Scientist: The target is a bacterial Band 7 domain-containing protein: MRIRNFESAKIKVNDNQGNPIEIATIVVWSVSDTAEAVFEVDDYESYVTIQSESALRIMASSFPYDPSDDAEAEVALRSHPVEIGERLKHEVQERLGKAGITVQEARISHLAYAPEQEAPEQEAPKQEAPK

The starting antibody Fv is: VH: EVQLVESGGGLIQPGGSLRLSCAASGLLIEYNDMSWVRQAPGKGLEWVSVILLPSLTAYADSVKGRFTISRDNSKNTLYLQMNSLRAEDTAVYYCARDNFRDYSWGQGTLVTVSS VL: DIQMTQSPSSLSASVGDRVTITCQASQDIRSKLNWYQQKPGKAPKLLIYDASTLQTGVPSRFSGSGSGTDFTFTISSLQPEDIATYYCQQLSTVRWTFGQGTRLEIK

Predicted starting complex, target first:
Amino acid sequence: MRIRNFESAKIKVNDNQGNPIEIATIVVWSVSDTAEAVFEVDDYESYVTIQSESALRIMASSFPYDPSDDAEAEVALRSHPVEIGERLKHEVQERLGKAGITVQEARISHLAYAPEQEAPEQEAPKQEAPK
Amino acid sequence: EVQLVESGGGLIQPGGSLRLSCAASGLLIEYNDMSWVRQAPGKGLEWVSVILLPSLTAYADSVKGRFTISRDNSKNTLYLQMNSLRAEDTAVYYCARDNFRDYSWGQGTLVTVSS
Amino acid sequence: DIQMTQSPSSLSASVGDRVTITCQASQDIRSKLNWYQQKPGKAPKLLIYDASTLQTGVPSRFSGSGSGTDFTFTISSLQPEDIATYYCQQLSTVRWTFGQGTRLEIK
């Protein structure tokens, strides 16, 4: 069993409150012996990339970034890294299992508000929008 | 609403070739794992081929080397190129989406291989 | 490949009866099993996915259960429109395999 690391590019999504965020993940994965007979290992990396980014987008849009943004939320992206990691691992595993991939670990590797989400008409002199 | 529409079936002699098409609407082929499944008249369902993102392909042993799955993202269409057709390839061919919790199927196109 | 053994091959029952169909997988597929209904001349229609989750718009008389290797599909009160052939499908791997089907008839 060969264990591989995948680190995603940073992607821009909205959290469940509509706030633009940047997020990235690390996924630790391996291919089962039976699945290696079907596809070459390097081909698996492309599949892992696409499916992990899909899972990350869906998972990130399901939670608020900050617990103060939704007082009813039990889980937030910033404050609950263990539970978010477990949910991400589950979502990634559900997508990759049919190809014979076992997800060993998944976690958030980057999380921040996205810069440059501004309205078209901004008054420049008194306050500056974040970049 | 997802719709998958197969076409290109017909009557062909053994050894001949056909290309099946599956036109998609309500989904983008470019972002979905897609499969072909066939059903011989009066028989059960048999998986034929899959294309995983971005372009990993796999085939049933009975068709490997003769059939090729592909897609054209600009036309939002999945294809199955069938070469060296045999009588046992006679079936209704369905395309199907394999998206985690959405397993949409087309209505099928009939391929008949006989003299 | 994972073999799916479906029982029975055919079944005759009266309206209102409880109908049970089983599938057994040759290896552990967790809950990666779908159930389909197919009427003559039509494509298979998804009824249940992930062993037990009812597809949107499917009547509640249909249900599924099981995990691992043993799975059960149930119609709690058979209706005349349920005449069809039913198939299980494993999706634990990309090389899908199907049960041989159960032809259901109404007496």

Colleague: All structures and outcomes here are computed predictions, plausible but untested by experiment.

Scientist: Numbering each chain sequentially, the first substitution is VH p.Asp33Asn. The aspartate packs against and hydrogen-bonds to target Tyr47, and forms a salt bridge with target Lys98. What happens?

Colleague: It is a large predicted loss, with no reliable placement on the target. Asparagine is similar in size but neutral, so the charge pairing probably matters.

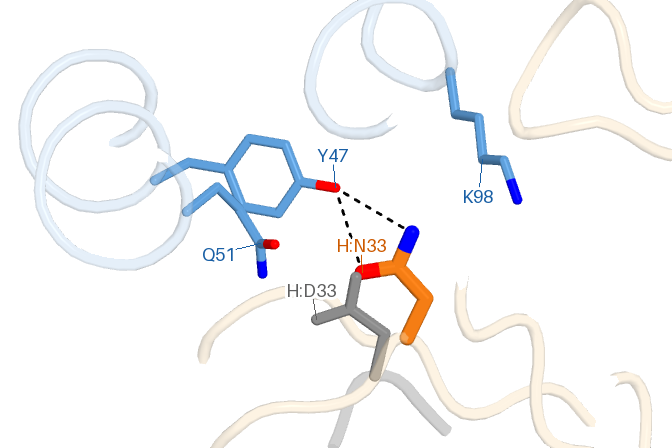
VH p.Asp33Asn, with the old side chain gray, the new one orange, and target Tyr47, Gln51 and Lys98 blue. The close-ups each come from a single predicted structure, whose polar contacts are dashed; some don't hold up in repeat predictions, and the text doesn't count them.

Scientist: What about VL p.Thr93Asn with p.Val94Pro? The threonine grazes target Lys98, while the valine rests against target Phe39 and Lys98, sharing a backbone hydrogen bond with that lysine.

Colleague: The design ranks far lower, and its pose is uncertain. Proline lacks a backbone NH and restricts loop shape, which could disrupt that bond, though neither substitution is isolated.

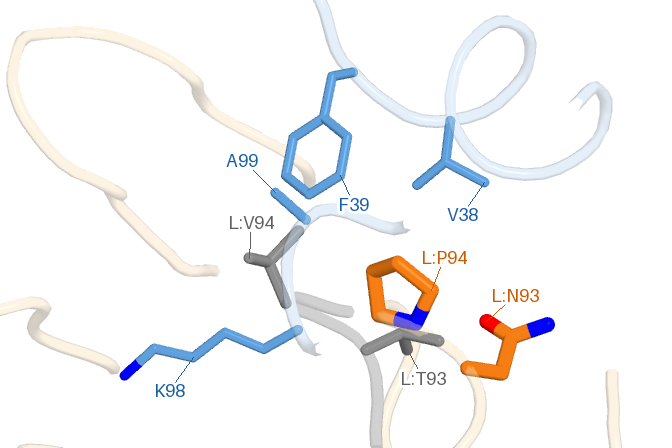
VL p.Thr93Asn and p.Val94Pro with target Phe39 and Lys98.

Scientist: VH Leu52 lies against target Phe39 and Tyr47. How does p.Leu52Val fare?

Colleague: It ranks far lower than the baseline, with no dependable pose. Valine may be too short to reach both aromatic rings.

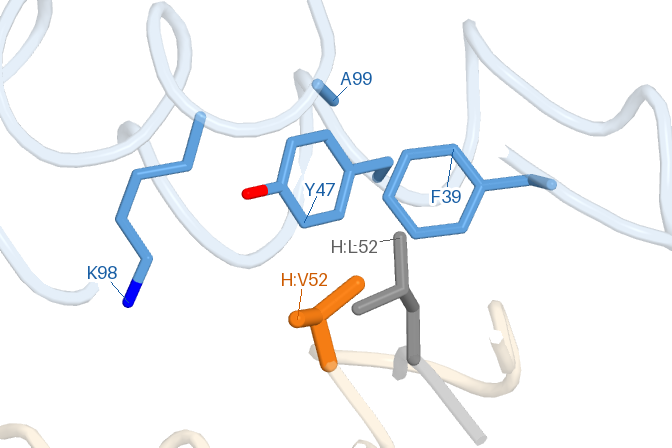
VH p.Leu52Val with target Phe39 and Tyr47.

Scientist: Next come VH p.Asn32Thr, p.Asp33Glu, p.Leu53Thr and p.Asn99Glu. Neither asparagine makes steady contact. The aspartate holds target Tyr47 and Lys98, and the leucine meets target Tyr47 and Ile50.

Colleague: Together they give a predicted loss. VH Glu33 keeps the salt bridge but loses target Tyr47, and VH Thr53 only skims the surface. Poorer packing on the helix carrying target Tyr47 and Ile50 may contribute.

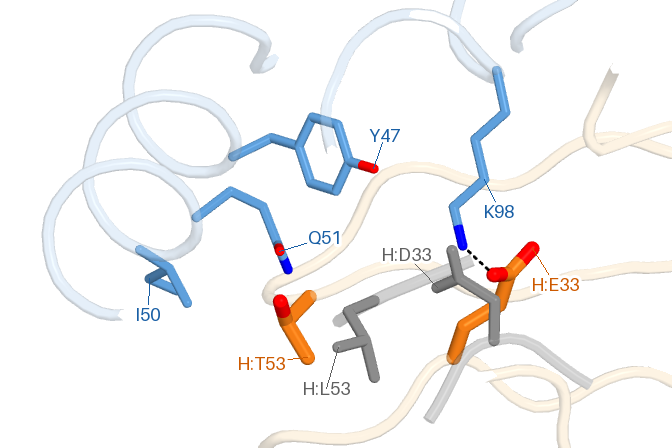
VH p.Asp33Glu and p.Leu53Thr with target Tyr47, Ile50 and Lys98.

Scientist: And VH p.Asp98Glu? This aspartate engages target Lys98 through packing, a salt bridge and a backbone hydrogen bond.

Colleague: That ranks lower. Of those interactions only the salt bridge survives, although contacts appear elsewhere with target Val38 and Glu40. The charge is unchanged, so the extra length probably spoils the fit.

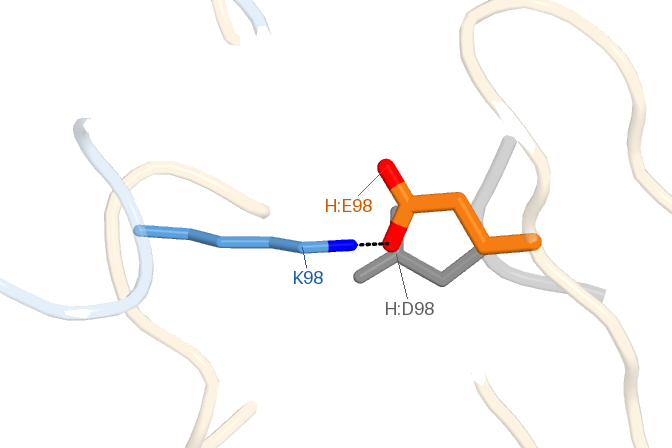
VH p.Asp98Glu with target Lys98.

Scientist: VH Pro54 sits against target Ser46 and Ile50. What does p.Pro54Ser do?

Colleague: The ranking is essentially unchanged, so the starting design remains the baseline. Serine meets target Ser46 and Tyr47, and VH Thr57 gains a backbone hydrogen bond with target Glu40. These may offset the lost contact.

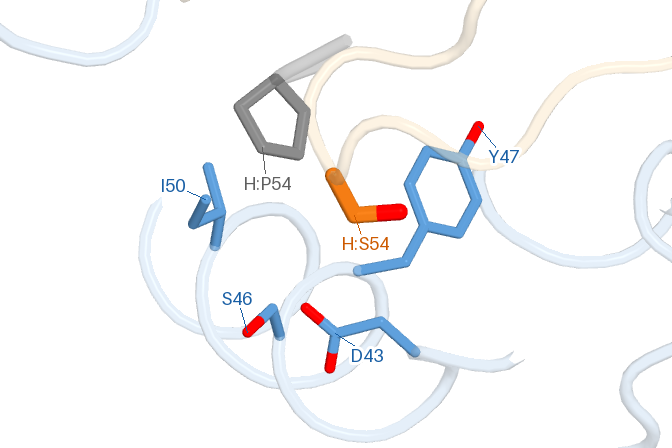
VH p.Pro54Ser with target Ser46, Tyr47 and Ile50.

Scientist: Consider VH p.Leu53Val with VL p.Val94Phe. The leucine touches target Tyr47 and Ile50, and the VL valine touches target Phe39 and Lys98.

Colleague: This is a predicted gain, and both enter the baseline. VH Val53 keeps the same partners. VL Phe94 retains the packing and backbone bond and adds target Ala99, while VH Ala58 loses target Phe39. The ring may fill this patch better, but the credit cannot be divided.

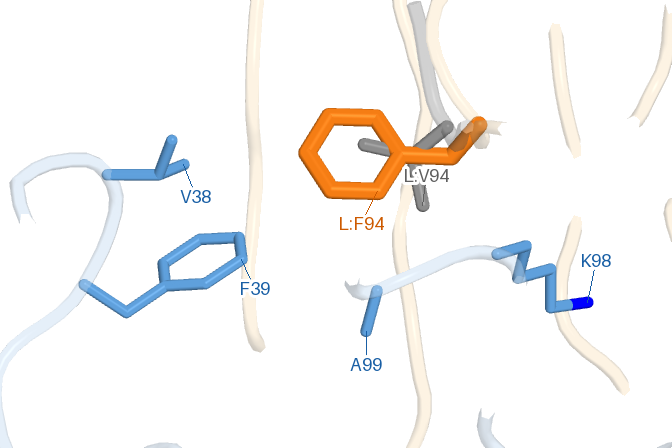
VL p.Val94Phe with target Phe39, Lys98 and Ala99.

Scientist: VH Phe100 now leans on target Glu94 and Arg95. What follows from p.Phe100Tyr?

Colleague: It ranks higher and is carried forward. Tyrosine stays against target Glu94 and hydrogen-bonds to target His90. Its hydroxyl likely suits this polar helix face, while the ring still provides packing.

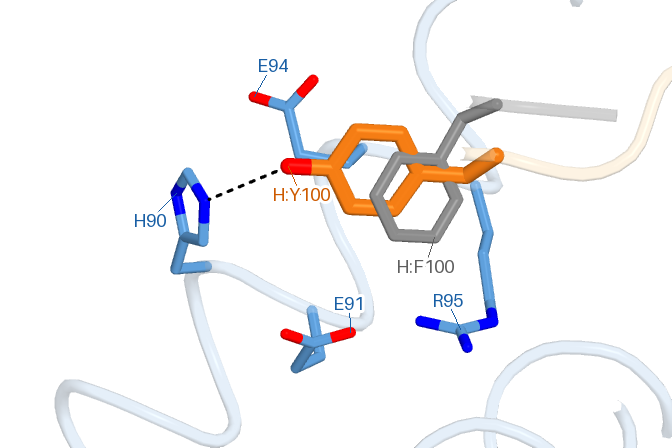
VH p.Phe100Tyr with target His90, Glu94 and Arg95.

Scientist: What happens with VH p.Leu56Glu and p.Asp102Phe? The leucine, in CDR-H2, covers target Phe39 and Asp43, while the aspartate, in CDR-H3, has no stable partner on the target.

Colleague: The design ranks far lower, without a trustworthy pose. Glutamate would bring negative charge beside an aromatic ring and another acid, a plausible cause, though the second substitution may contribute.

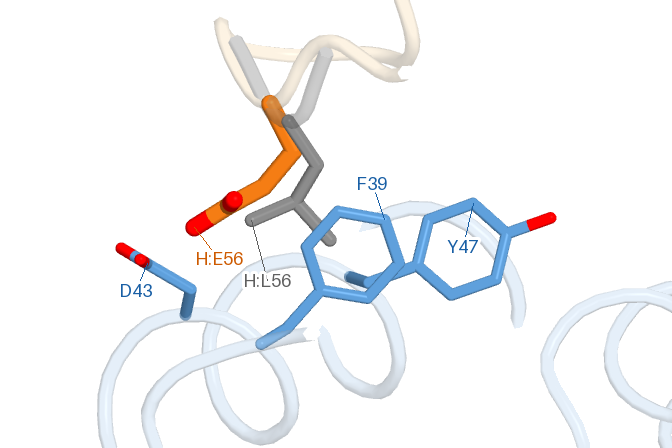
VH p.Leu56Glu overlaid on the baseline pose, with target Phe39, Asp43 and Tyr47.

Scientist: How about VH p.Arg101Ile with VL p.Tyr49Ile? The arginine forms a salt bridge with target Glu91, and the framework tyrosine has no lasting contact with the target.

Colleague: The pair brings a predicted loss. Neither isoleucine makes steady contact, the pose shifts, and VH Tyr100 loses its bond to target His90. Removing the salt bridge could explain this, but so could altered framework support.

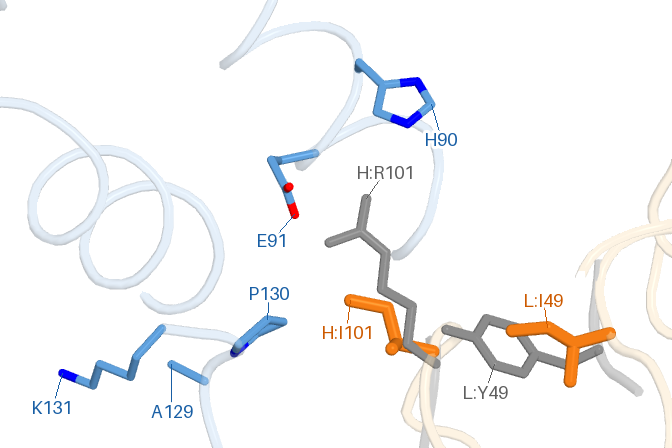
VH p.Arg101Ile and VL p.Tyr49Ile with target His90 and Glu91.

Scientist: Take VH p.Tyr100Phe with VL p.Ser92Asp. The tyrosine contacts target His90 and Glu94, and the serine brushes target Gly97 and Lys98.

Colleague: That ranks lower. VH Phe100 packs against target Glu94 and Arg95 without the hydrogen bond, and VL Asp92 remains peripheral. This fits the hydroxyl's earlier advantage.

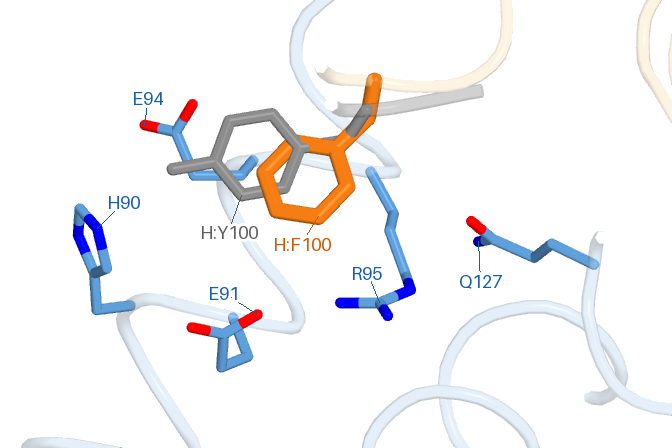
VH p.Tyr100Phe with target His90, Glu94 and Arg95.

Scientist: And VH p.Val53Lys with VL p.Phe94Leu? In this baseline, the valine meets target Tyr47, Ile50 and Gln51, and the phenylalanine meets target Val38, Phe39, Lys98 and Ala99.

Colleague: A large predicted loss results. The antibody shifts, VH Lys53 reaches target Asp43 and Ser46, and VH Asp33 loses a hydrogen bond to target Gln51. VL Leu94 keeps most contacts, so the long, charged lysine is the likelier cause.

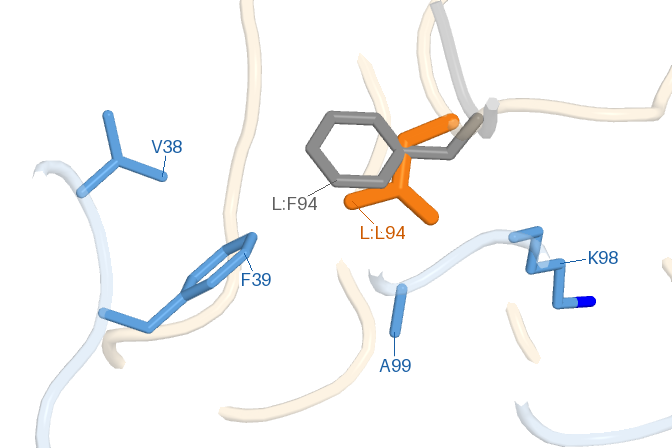
VL p.Phe94Leu with target Val38, Phe39, Lys98 and Ala99.

Scientist: Next are VH p.Tyr31Asp, p.Val53Leu and p.Asn99Tyr, plus VL p.Leu91Ala. The old tyrosine grazes target Ile50, the valine packs against target Tyr47, Ile50 and Gln51, the asparagine has no steady partner, and the VL leucine brushes target Lys98.

Colleague: The design ranks higher, and all four join the baseline. VH Tyr99 and Tyr100 both hydrogen-bond to target Glu91, the latter leaving target His90. VH Leu53 rests on target Ile50, while VH Asp31 and VL Ala91 make little or no contact. The paired hydroxyls may help explain the gain, though no substitution is isolated.

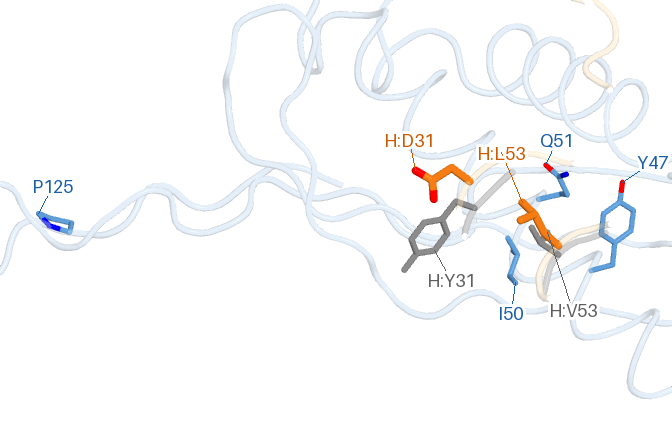
VH p.Val53Leu and p.Tyr31Asp with target Tyr47, Ile50 and Gln51.

Scientist: What of VH p.Leu56Ile and p.Asp98Tyr with VL p.Thr93Gln and p.Phe94Trp? The leucine touches target Phe39 and Asp43. The others all meet target Lys98, the threonine only lightly.

Colleague: The predicted loss is large, and no pose is convincing. Replacing an acid and adding bulk around that lysine probably disrupts its fit.

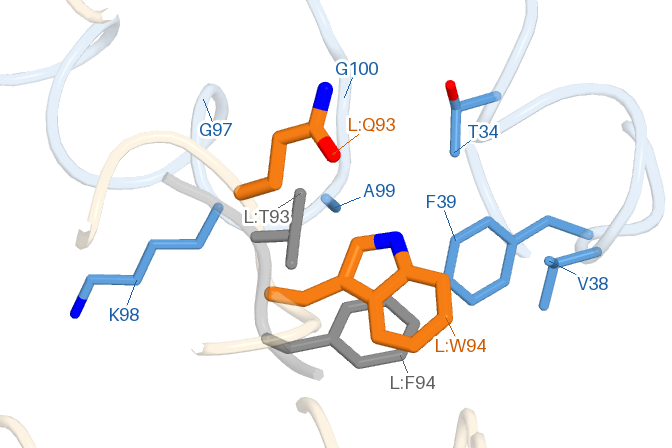
VL p.Phe94Trp and p.Thr93Gln with target Phe39, Lys98 and Ala99.

Scientist: Now VH p.Tyr99Phe with VL p.Phe94Leu. The tyrosine bonds to target Glu91, and the VL phenylalanine contacts target Phe39, Lys98 and Ala99.

Colleague: It ranks about level, so the baseline stays. VL Leu94 preserves those contacts. VH Phe99 lies against target Arg95, which also has the like-charged VH Arg101 nearby. Apparently neither the VL ring nor this hydroxyl is essential.

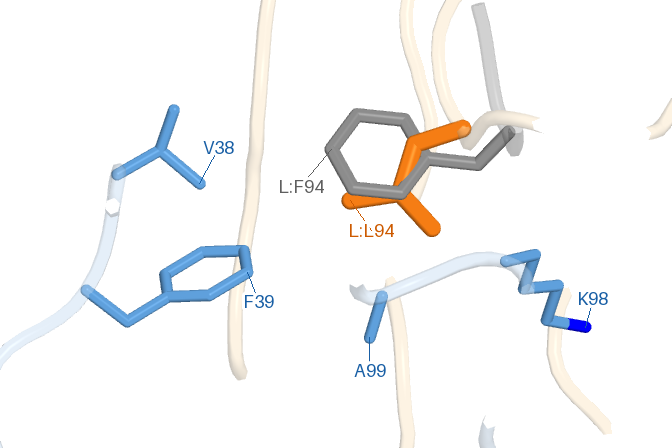
VL p.Phe94Leu with target Phe39, Lys98 and Ala99.

Scientist: How do VH p.Pro54Ile and p.Tyr100Phe fare with VL p.Ser92Val and p.Phe94Trp? The old residues touch, respectively, target Ser46 and Ile50; Glu91 and Glu94; Gly97 and Lys98, faintly; and Phe39, Lys98 and Ala99.

Colleague: They rank far lower. The pose moves, VH Phe100 lacks the bond to target Glu91, and target Lys98 loses both its VL backbone bond and its salt bridge with VH Asp33. The bulkier VH Ile54 and VL Trp94 both reach target Tyr47 and may displace the loops.

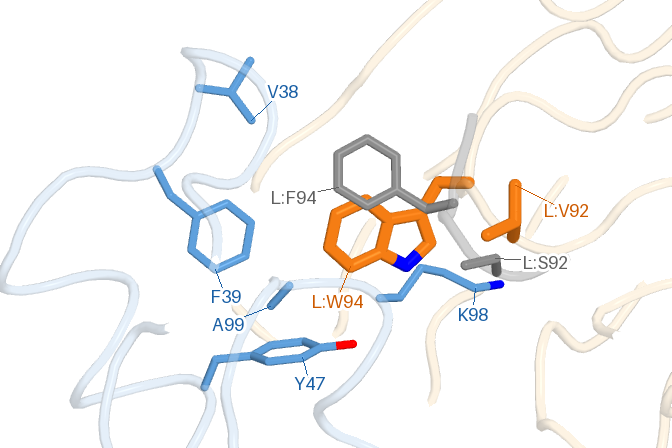
VL p.Phe94Trp and p.Ser92Val with target Phe39, Tyr47 and Lys98.

Scientist: And VH p.Leu53Ala with p.Tyr99Arg? The leucine contacts target Ile50, and the tyrosine bonds to target Glu91.

Colleague: That is a large predicted loss. Alanine scarcely reaches the helix, arginine sits near target Arg95, and VH Tyr100 loses target Glu91. Reduced packing and charge repulsion could both contribute.

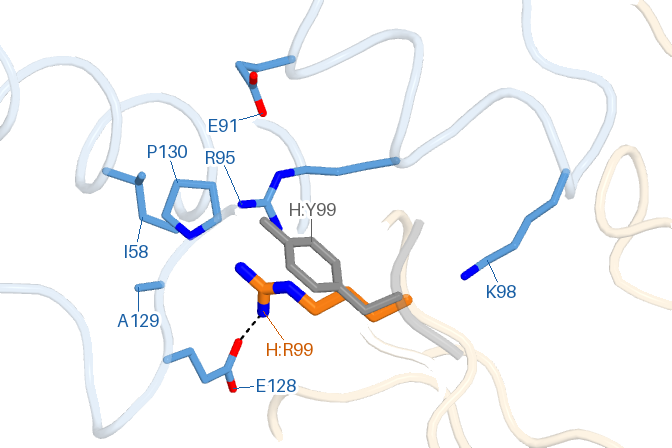
VH p.Tyr99Arg with target Glu91 and Arg95.

Scientist: Which design is best overall?

Colleague: The one carrying VH p.Tyr31Asp, p.Asn99Tyr and p.Phe100Tyr with VL p.Leu91Ala and p.Val94Phe. It ranks far higher than the start, with a confidently predicted interface: VH: EVQLVESGGGLIQPGGSLRLSCAASGLLIEDNDMSWVRQAPGKGLEWVSVILLPSLTAYADSVKGRFTISRDNSKNTLYLQMNSLRAEDTAVYYCARDYYRDYSWGQGTLVTVSS VL: DIQMTQSPSSLSASVGDRVTITCQASQDIRSKLNWYQQKPGKAPKLLIYDASTLQTGVPSRFSGSGSGTDFTFTISSLQPEDIATYYCQQASTFRWTFGQGTRLEIK

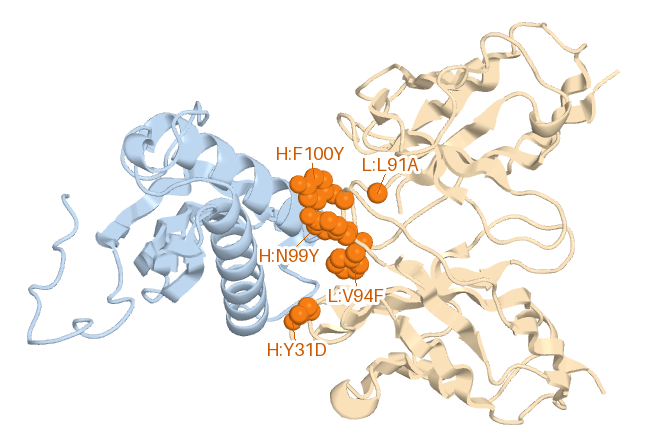
The final complex, with the target pale blue, the antibody pale orange and side chains that differ from the start as orange spheres.

Scientist: What does this target want from a binder?

Colleague: The predictions favor short acids, VH Asp33 and Asp98, around target Lys98, with phenylalanine or leucine at VL 94 preserving the backbone bond. They favor hydrophobic side chains at VH 52, 53 and 56 over target Phe39, Tyr47 and Ile50. Near target Glu91 and Glu94, they favor VH Tyr100 beside an aromatic at VH 99, with VL Lys32 supplying a salt bridge. They argue against neutralizing or lengthening those aspartates, or shortening VH Leu52. Less certainly, since these substitutions come in combinations, they disfavor charge at VH 53 or 56, arginine at VH 99, and proline or tryptophan at VL 94.